# Tuning a minibinder against a cobalt/nickel transporter ATP-binding protein

The surface this binder covered was a largely hydrophobic patch of helices, strands and loops, edged with polar and charged side chains. It belonged to the cobalt/nickel transport system ATP-binding protein from Pectinatus.

Target sequence: MVPLIELSHVEYGYDGVIALQDISFKINTGELILLVGPNGCGKSTLFKLLNGLIFPSKGKYIFDEQEITPQLLKNNSEAKKFHKRIGYVFQNPDAQLFNPTVYDEIAFGPRQLQFSEAAVNERVESLLDFLQIENLRDRAPYHLSGGEKKKVSIAAVLALNPDILMMDEPLNGLDEKARIWIENFITDFSSAGKTMLIASHEKELLARQHIKMLKFNEKHQLVL

Starting binder, 64 residues: MKVNATKEEVIEILYLAFGGAPFYDFVEEIKEEAKDAEEAIELIKEKYGEPLVEKVLKLLEERR

Backbone model:
Amino acid sequence: MVPLIELSHVEYGYDGVIALQDISFKINTGELILLVGPNGCGKSTLFKLLNGLIFPSKGKYIFDEQEITPQLLKNNSEAKKFHKRIGYVFQNPDAQLFNPTVYDEIAFGPRQLQFSEAAVNERVESLLDFLQIENLRDRAPYHLSGGEKKKVSIAAVLALNPDILMMDEPLNGLDEKARIWIENFITDFSSAGKTMLIASHEKELLARQHIKMLKFNEKHQLVL
Amino acid sequence: MKVNATKEEVIEILYLAFGGAPFYDFVEEIKEEAKDAEEAIELIKEKYGEPLVEKVLKLLEERR
């Protein structure tokens, strides 16, 4: 089986400070992976690297058999192919939502990629139904609760049908009802064979089922 | 308007907050046409309006 993501001895630092130290792991299609570790251990840096915003100082990042390098991503066509395949849900949902309505938030990505309006509508309606947020369709994002904003943020990211969904602290700052919804969403999405990488300080996901874990230590290394 | 950030920080915020792909062409436009964060913010305002500008500025402040 060829991994979707493979890091081999990846190191990254800036201003003389090591932020990732000798990181190696694989993610296969269909895996649910929990990224655990203390604040400041390298989780956000790893997400930046996986999203192609920064690149290894040493080692290799391979995505679906293609090494991800600055040279590769300077090619506009290759960069667009790569970025479309990764969905990233930002920790602060209020910062991610800027369109007039929930419908418009979910439609934004497909419209930017020039889908026909018929295809946009079909995609948005499908996601509103799948996530059970149809009642929010015409709401302005600033009227939404934090939990509702998170649901809409997930829908907006899924609208492009990425190969992997990455979520940074998806349970943080949510009330219990919203946290349960997110946990159920993760379970359902994983059961459908989708690939996920979730960063969290909270171990609630561990209590629900077996999850493969990647653990950071305070030295910016993974402890298996 | 004065922005306490670099152009690169504005670009990073746009990309991370919104999943990258929807903004890729616009991020390239910012790289080519804006000399600093203030000009990047003006391009955001011109293309997407004040609501996105407000979110970007809020995120930039939260990172400080």

All structures and outcomes here came from a prediction model, and real binding may differ. Each trial was made on, and compared with, the best design so far, called the working design.

## 1. Position 24

Y to F at position 24 ranked about the same. Both rings lay against target N76, A79 and K80, and F also reached H83, so the hydroxyl seemed dispensable here. Y stayed.

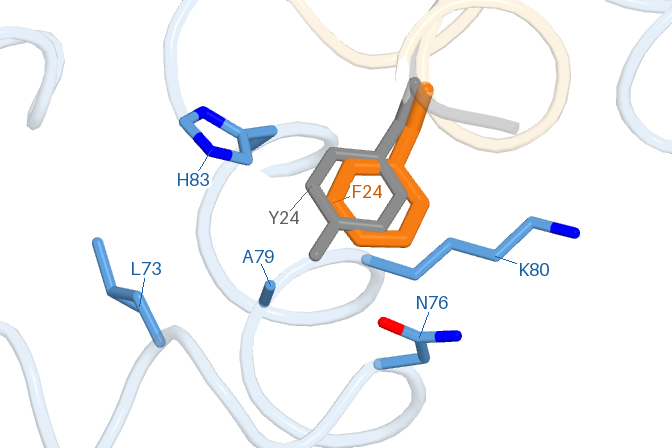
Y to F at position 24 near target N76, A79, K80 and H83, with the old side chain gray, the new one orange and the target blue. In every panel, a dashed line is a polar contact in that particular model; some don't hold up in repeat predictions, and the text doesn't count them.

## 2. Positions 12 and 23

E to K at position 12, with F to M at position 23, ranked worse and was dropped. Binder E12 had formed a salt bridge with target K48, while F23 had touched target F98 and F108. The variant had no reliable pose. Charge repulsion from K48 was plausible, but neither mutation was tested separately.

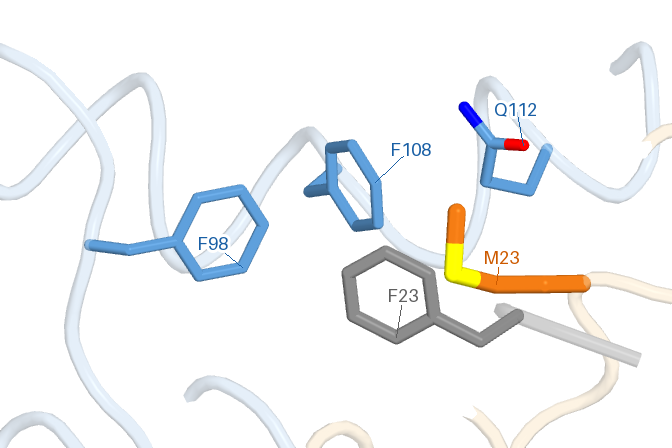
F to M at position 23, with target F98, F108 and Q112.

## 3. Position 23

F to I at position 23 left predicted binding essentially unchanged. The smaller side chain kept target F108 but lost F98, which binder Y48 picked up. An aromatic ring was apparently not required, though the mutation was not kept.

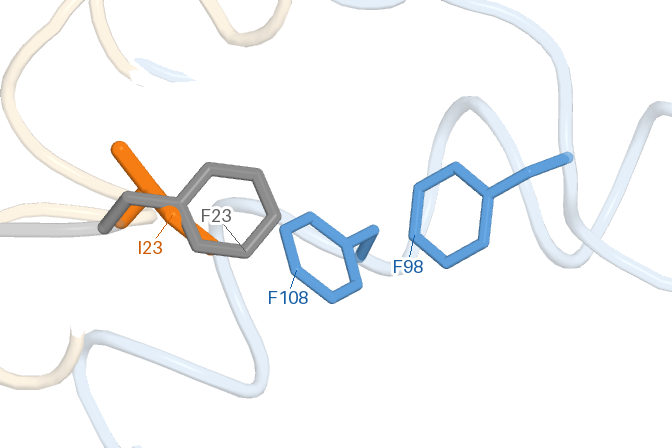
F to I at position 23, with target F98 and F108.

## 4. Position 22

P to A at position 22 was computed to be favorable and entered the working design. Proline had touched target F108, G109, Q112 and L160, whereas alanine touched only F108 and Q112. Fewer contacts did not explain the gain; perhaps alanine let the start of the binder's second helix settle more comfortably.

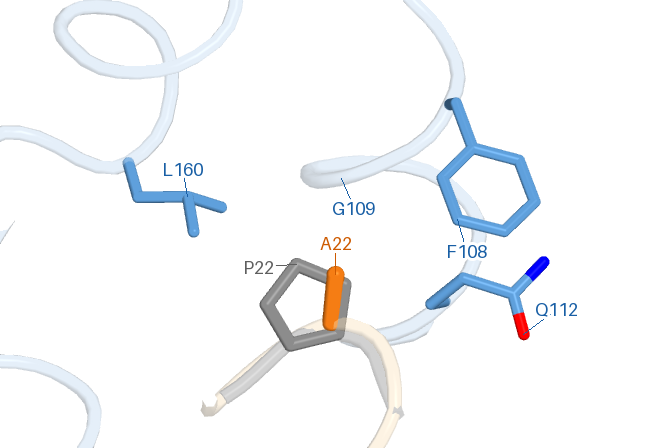
P to A at position 22, with target F108, G109, Q112 and L160.

## 5. Position 63

R to Y at position 63 made no real difference to the ranking. Arginine had placed a positive charge near target K48, and tyrosine instead packed against that lysine and hydrogen-bonded to it. However, binder E12 lost its salt bridge to K48, possibly cancelling the benefit. R stayed.

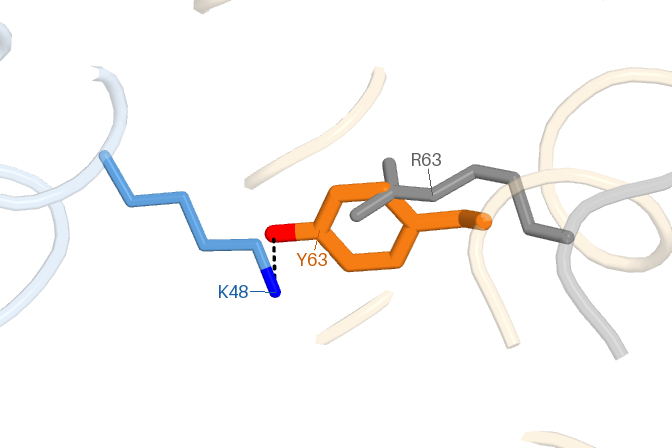
R to Y at position 63, with target K48.

## 6. Position 23

With F to H at position 23, the design was predicted to bind more weakly, and F was retained. No dependable pose emerged. Histidine is a more polar ring, so it probably suited the greasy surface of target F98 and F108 poorly.

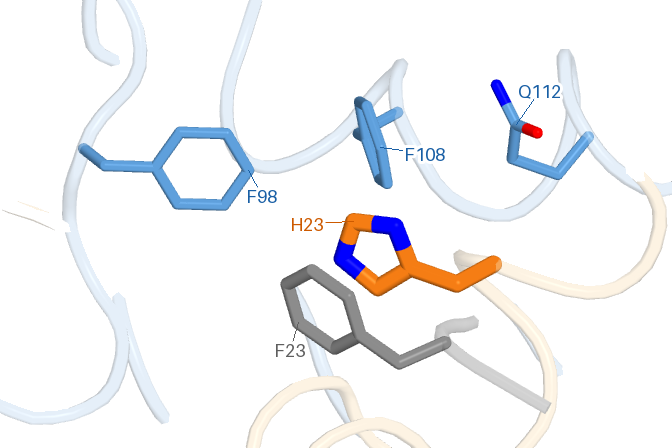
F to H at position 23, with target F98, F108 and Q112.

## 7. Position 20

G to A at position 20 ranked far better and was carried forward. Glycine had only grazed target H83, but the new methyl group rested against it. Binder L16 and Y48 gained packing on target K48 and Q112 respectively, and the backbone of binder A22 hydrogen-bonded to Q112, although binder Y15 lost H83. Alanine likely filled a small gap while stiffening the helix.

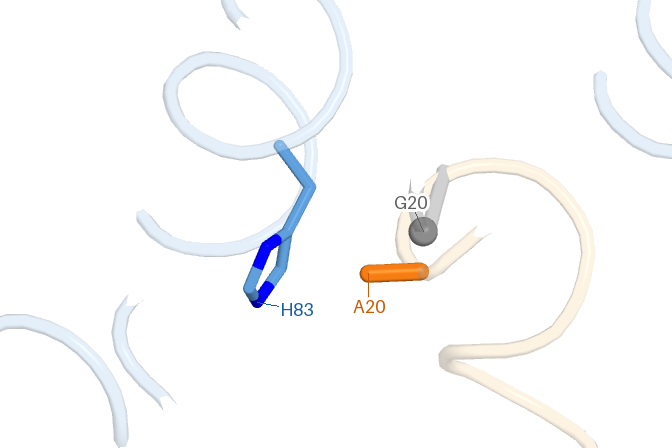
G to A at position 20, with target H83.

## 8. Positions 23 and 24

F to K at position 23, with Y to A at position 24, was computed to be highly unfavorable and was discarded. The model could not place this variant confidently. The pair put a charge where the binder had met target F108, and removed a ring that had covered N76, A79 and K80 while hydrogen-bonding to N76 and the L73 backbone. Either could have been costly.

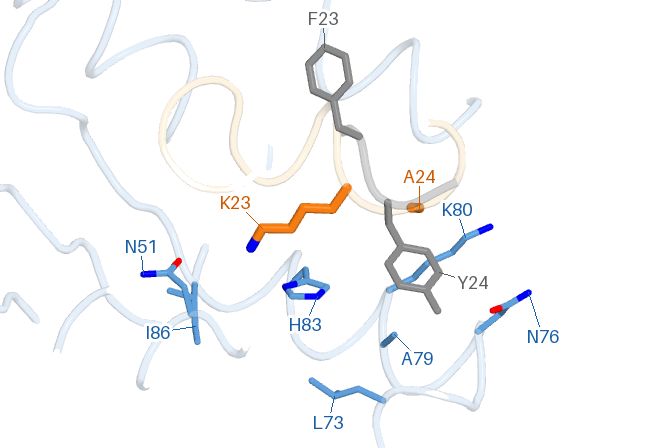
Y to A at position 24 and F to K at position 23, laid onto the earlier pose, with target L73, N76, A79 and K80.

## 9. Positions 18 and 55

F to L at position 18, with K to Y at position 55, ranked far worse and was set aside. Binder F18 had packed against target A95, Q96 and F98, while K55 had touched A95 and hydrogen-bonded to the D94 backbone. Both mutations altered contacts with the same stretch of target, but the pose was too uncertain to show what gave way.

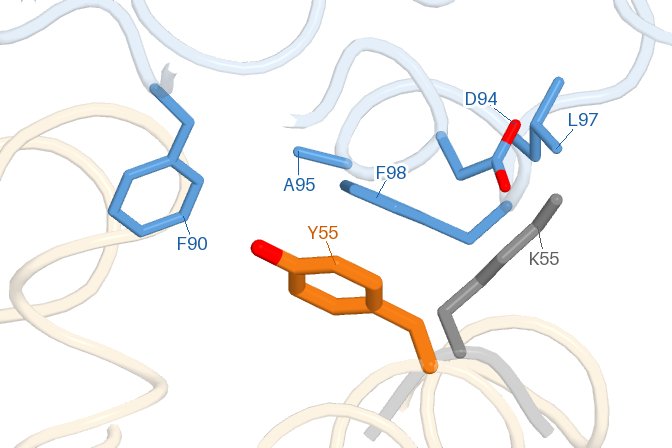
K to Y at position 55, with target D94, A95, L97 and F98.

## 10. Positions 15 and 59

The modelled interface improved with Y to Q at position 15 and L to I at position 59, and both were adopted. Binder Q15 still touched target L53, and I59 still touched F90 and A95. The unchanged partners offered no explanation, and neither mutation could be credited alone.

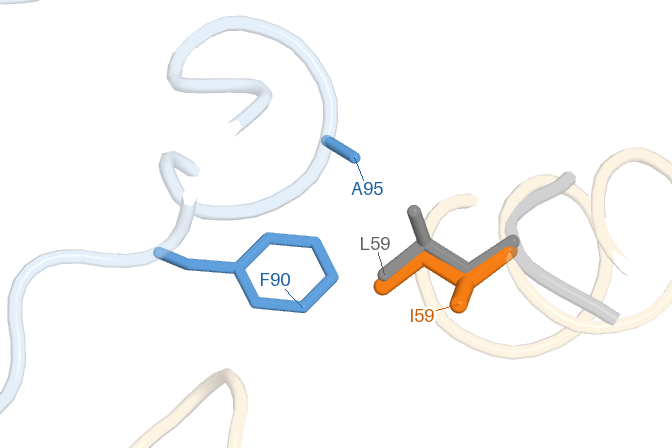
L to I at position 59, with target F90 and A95.

## 11. Positions 23 and 24

F to M at position 23, with Y to Q at position 24, was predicted to bind more tightly, and both joined the working design. Methionine kept the hydrophobic contact with target F108. Glutamine lost the bond to the L73 backbone but kept the one to N76 and still lay against A79 and K80. Binder D25 gained a hydrogen bond to N76 and packing on K80, perhaps because its neighbor was slimmer.

The individual contributions were unresolved, but methionine's acceptability here pointed toward K12 as the problem in trial 2.

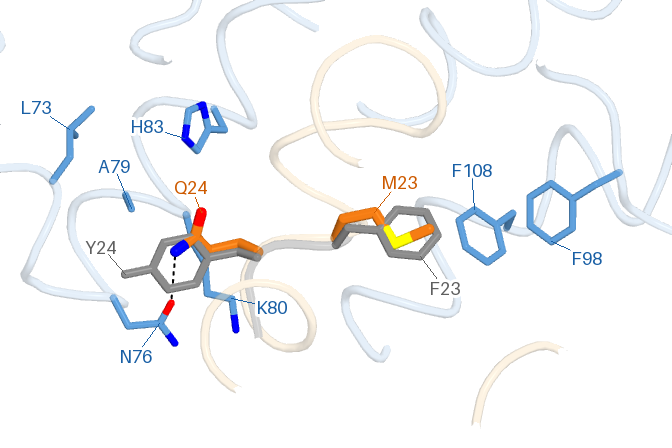
Y to Q at position 24 and F to M at position 23, with target N76, A79, K80 and F108.

## 12. Position 55

K to Y at position 55, this time alone, was computed to be strongly unfavorable, so K stayed. Tyrosine kept target A95 and F98 and added packing on L97, but traded the hydrogen bond to the D94 backbone for one to the L97 backbone. Binder A22 also lost its bond to target Q112. The bulky ring may have shifted the binder, and this mutation could have been enough to account for trial 9.

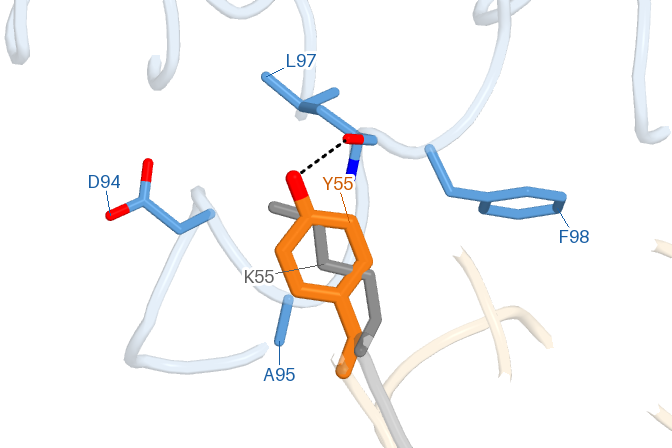
K to Y at position 55, with target D94, A95, L97 and F98.

## 13. Positions 25 and 58

D to F at position 25, with K to R at position 58, ranked far worse and was dropped. No trustworthy pose was found. Binder D25 had made a salt bridge with target K80 and a hydrogen bond to N76, neither of which phenylalanine could supply. K58 had by then only brushed target D94, making position 25 the likelier, though unproven, cause.

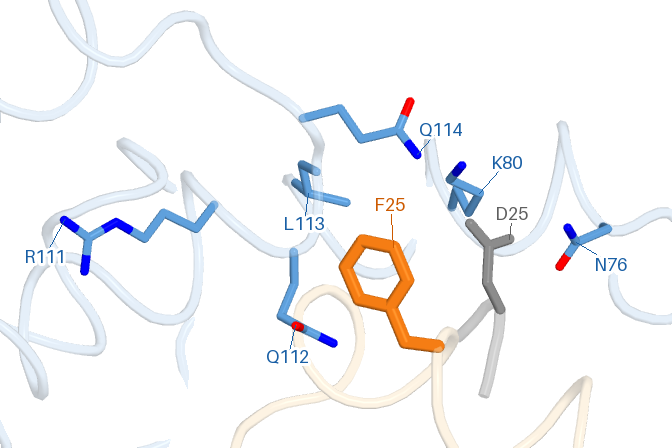
D to F at position 25, laid onto the earlier pose, with target N76, K80 and Q112.

## 14. Position 28

E to S at position 28 was computed to be neutral and was not kept. Both side chains made only marginal contact with target N76, so this position probably contributed little.

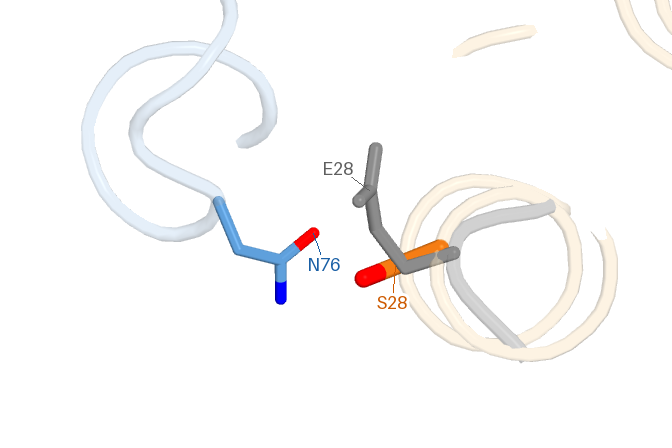
E to S at position 28, with target N76.

## 15. Position 12

E to M at position 12 ranked about level, and E stayed. Methionine gave up the salt bridge with target K48 but packed against both K48 and L53, while binder K55 gained a hydrogen bond to the target's L97 backbone. Hydrophobic contact seemed able to stand in for the charge pair.

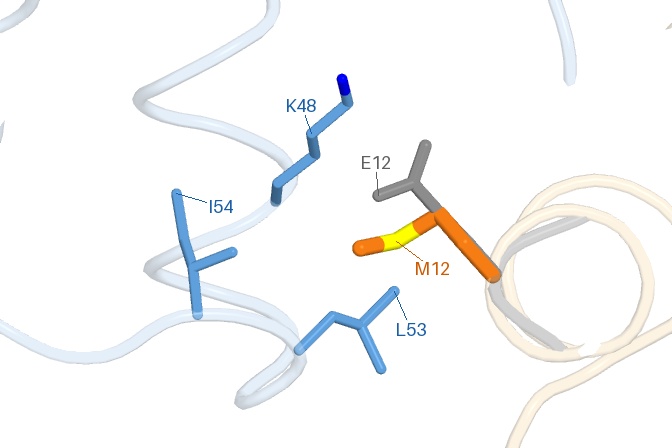
E to M at position 12, with target K48, L53 and I54.

## 16. Positions 21 and 23

The modelled interface deteriorated sharply with A to N at position 21 and M to G at position 23, so neither was kept. The variant's placement was uncertain. Asparagine may have crowded the spot where alanine had met target H83 and K84, while glycine removed the side chain touching F108 and could have loosened the helix.

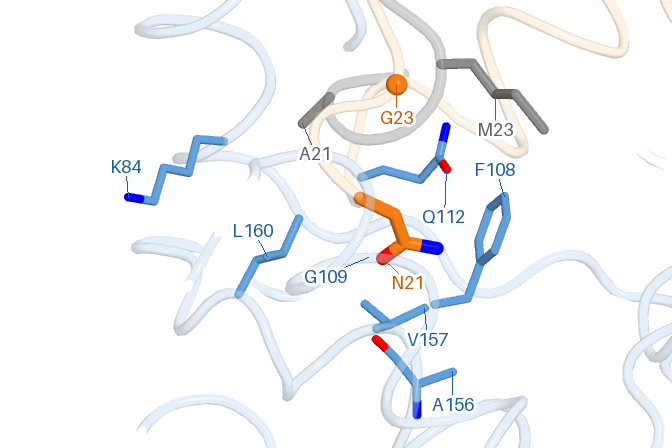
A to N at position 21 and M to G at position 23, laid onto the earlier pose, with target K84, F108 and Q112.

## 17. Position 18

F to E at position 18 was predicted to bind more weakly and was rejected. Glutamate still touched target F98 but lost Q96. Hydrogen bonds from binder A17's backbone to Q96 and from K55 to the D94 backbone also disappeared. The ring had probably supported those neighboring contacts, and a carboxylate was a poor partner for F98.

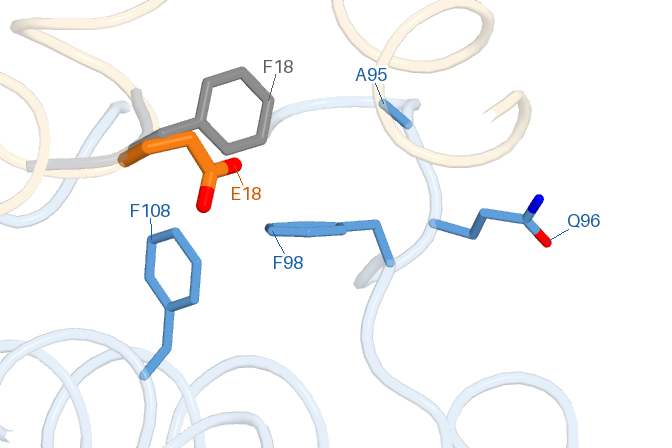
F to E at position 18, with target A95, Q96, F98 and F108.

## 18. Positions 12 and 28

E to R at position 12, with E to D at position 28, ranked far worse and was discarded. The salt bridge with target K48 became a meeting of like charges. Binder D28 gained a hydrogen bond to target N76, but Q24 lost its own, and D25 stopped packing on K80. Repulsion would fit trial 2 as well, though the mutation at 28 may have contributed.

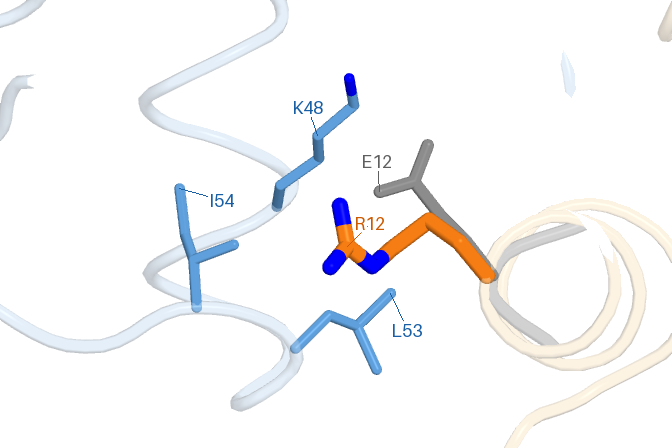
E to R at position 12, with target K48, L53 and I54.

## What the predictions favored for this target

The best design was the one from trial 11, carrying Q15, A20, A22, M23, Q24 and I59. It ranked far better than the start, and its interface was predicted with confidence.

Final sequence: MKVNATKEEVIEILQLAFGAAAMQDFVEEIKEEAKDAEEAIELIKEKYGEPLVEKVLKILEERR

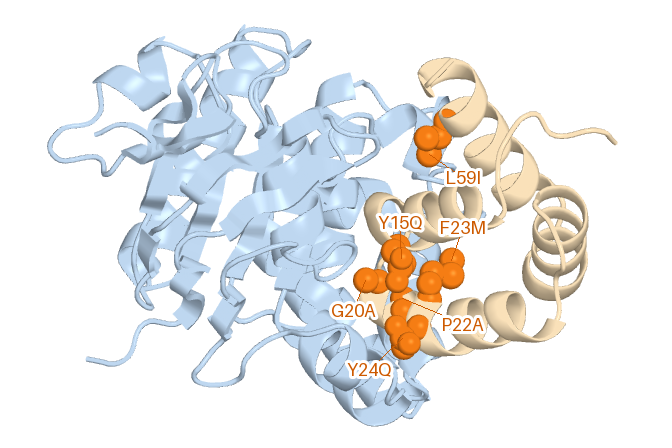
The final complex, with the target pale blue, the binder pale orange and side chains that differ from the start as orange spheres.

The predictions favored alanine at binder positions 20 and 22, against target H83 and against F108 and Q112, respectively. Position 23 suited a hydrophobic side chain (F, I or M) on target F108, and position 18 suited phenylalanine against Q96 and F98. Binder L16, A21, Y48 and L52 supplied further packing but were never varied alone, and I59 covered target F90 and A95.

At the polar edge, the best design used Q24 and D25 against target N76 and K80, and K55 against the D94 backbone. Position 12, facing target K48, accepted either E or M, while positions 28 and 63 tolerated the single mutations tried.

The clearest things to avoid were Y at 55, E at 18, H at 23, and returning to G at 20 or P at 22. Paired mutations also argued, less firmly, against a positive charge at 12, K or G at 23, and F at 25.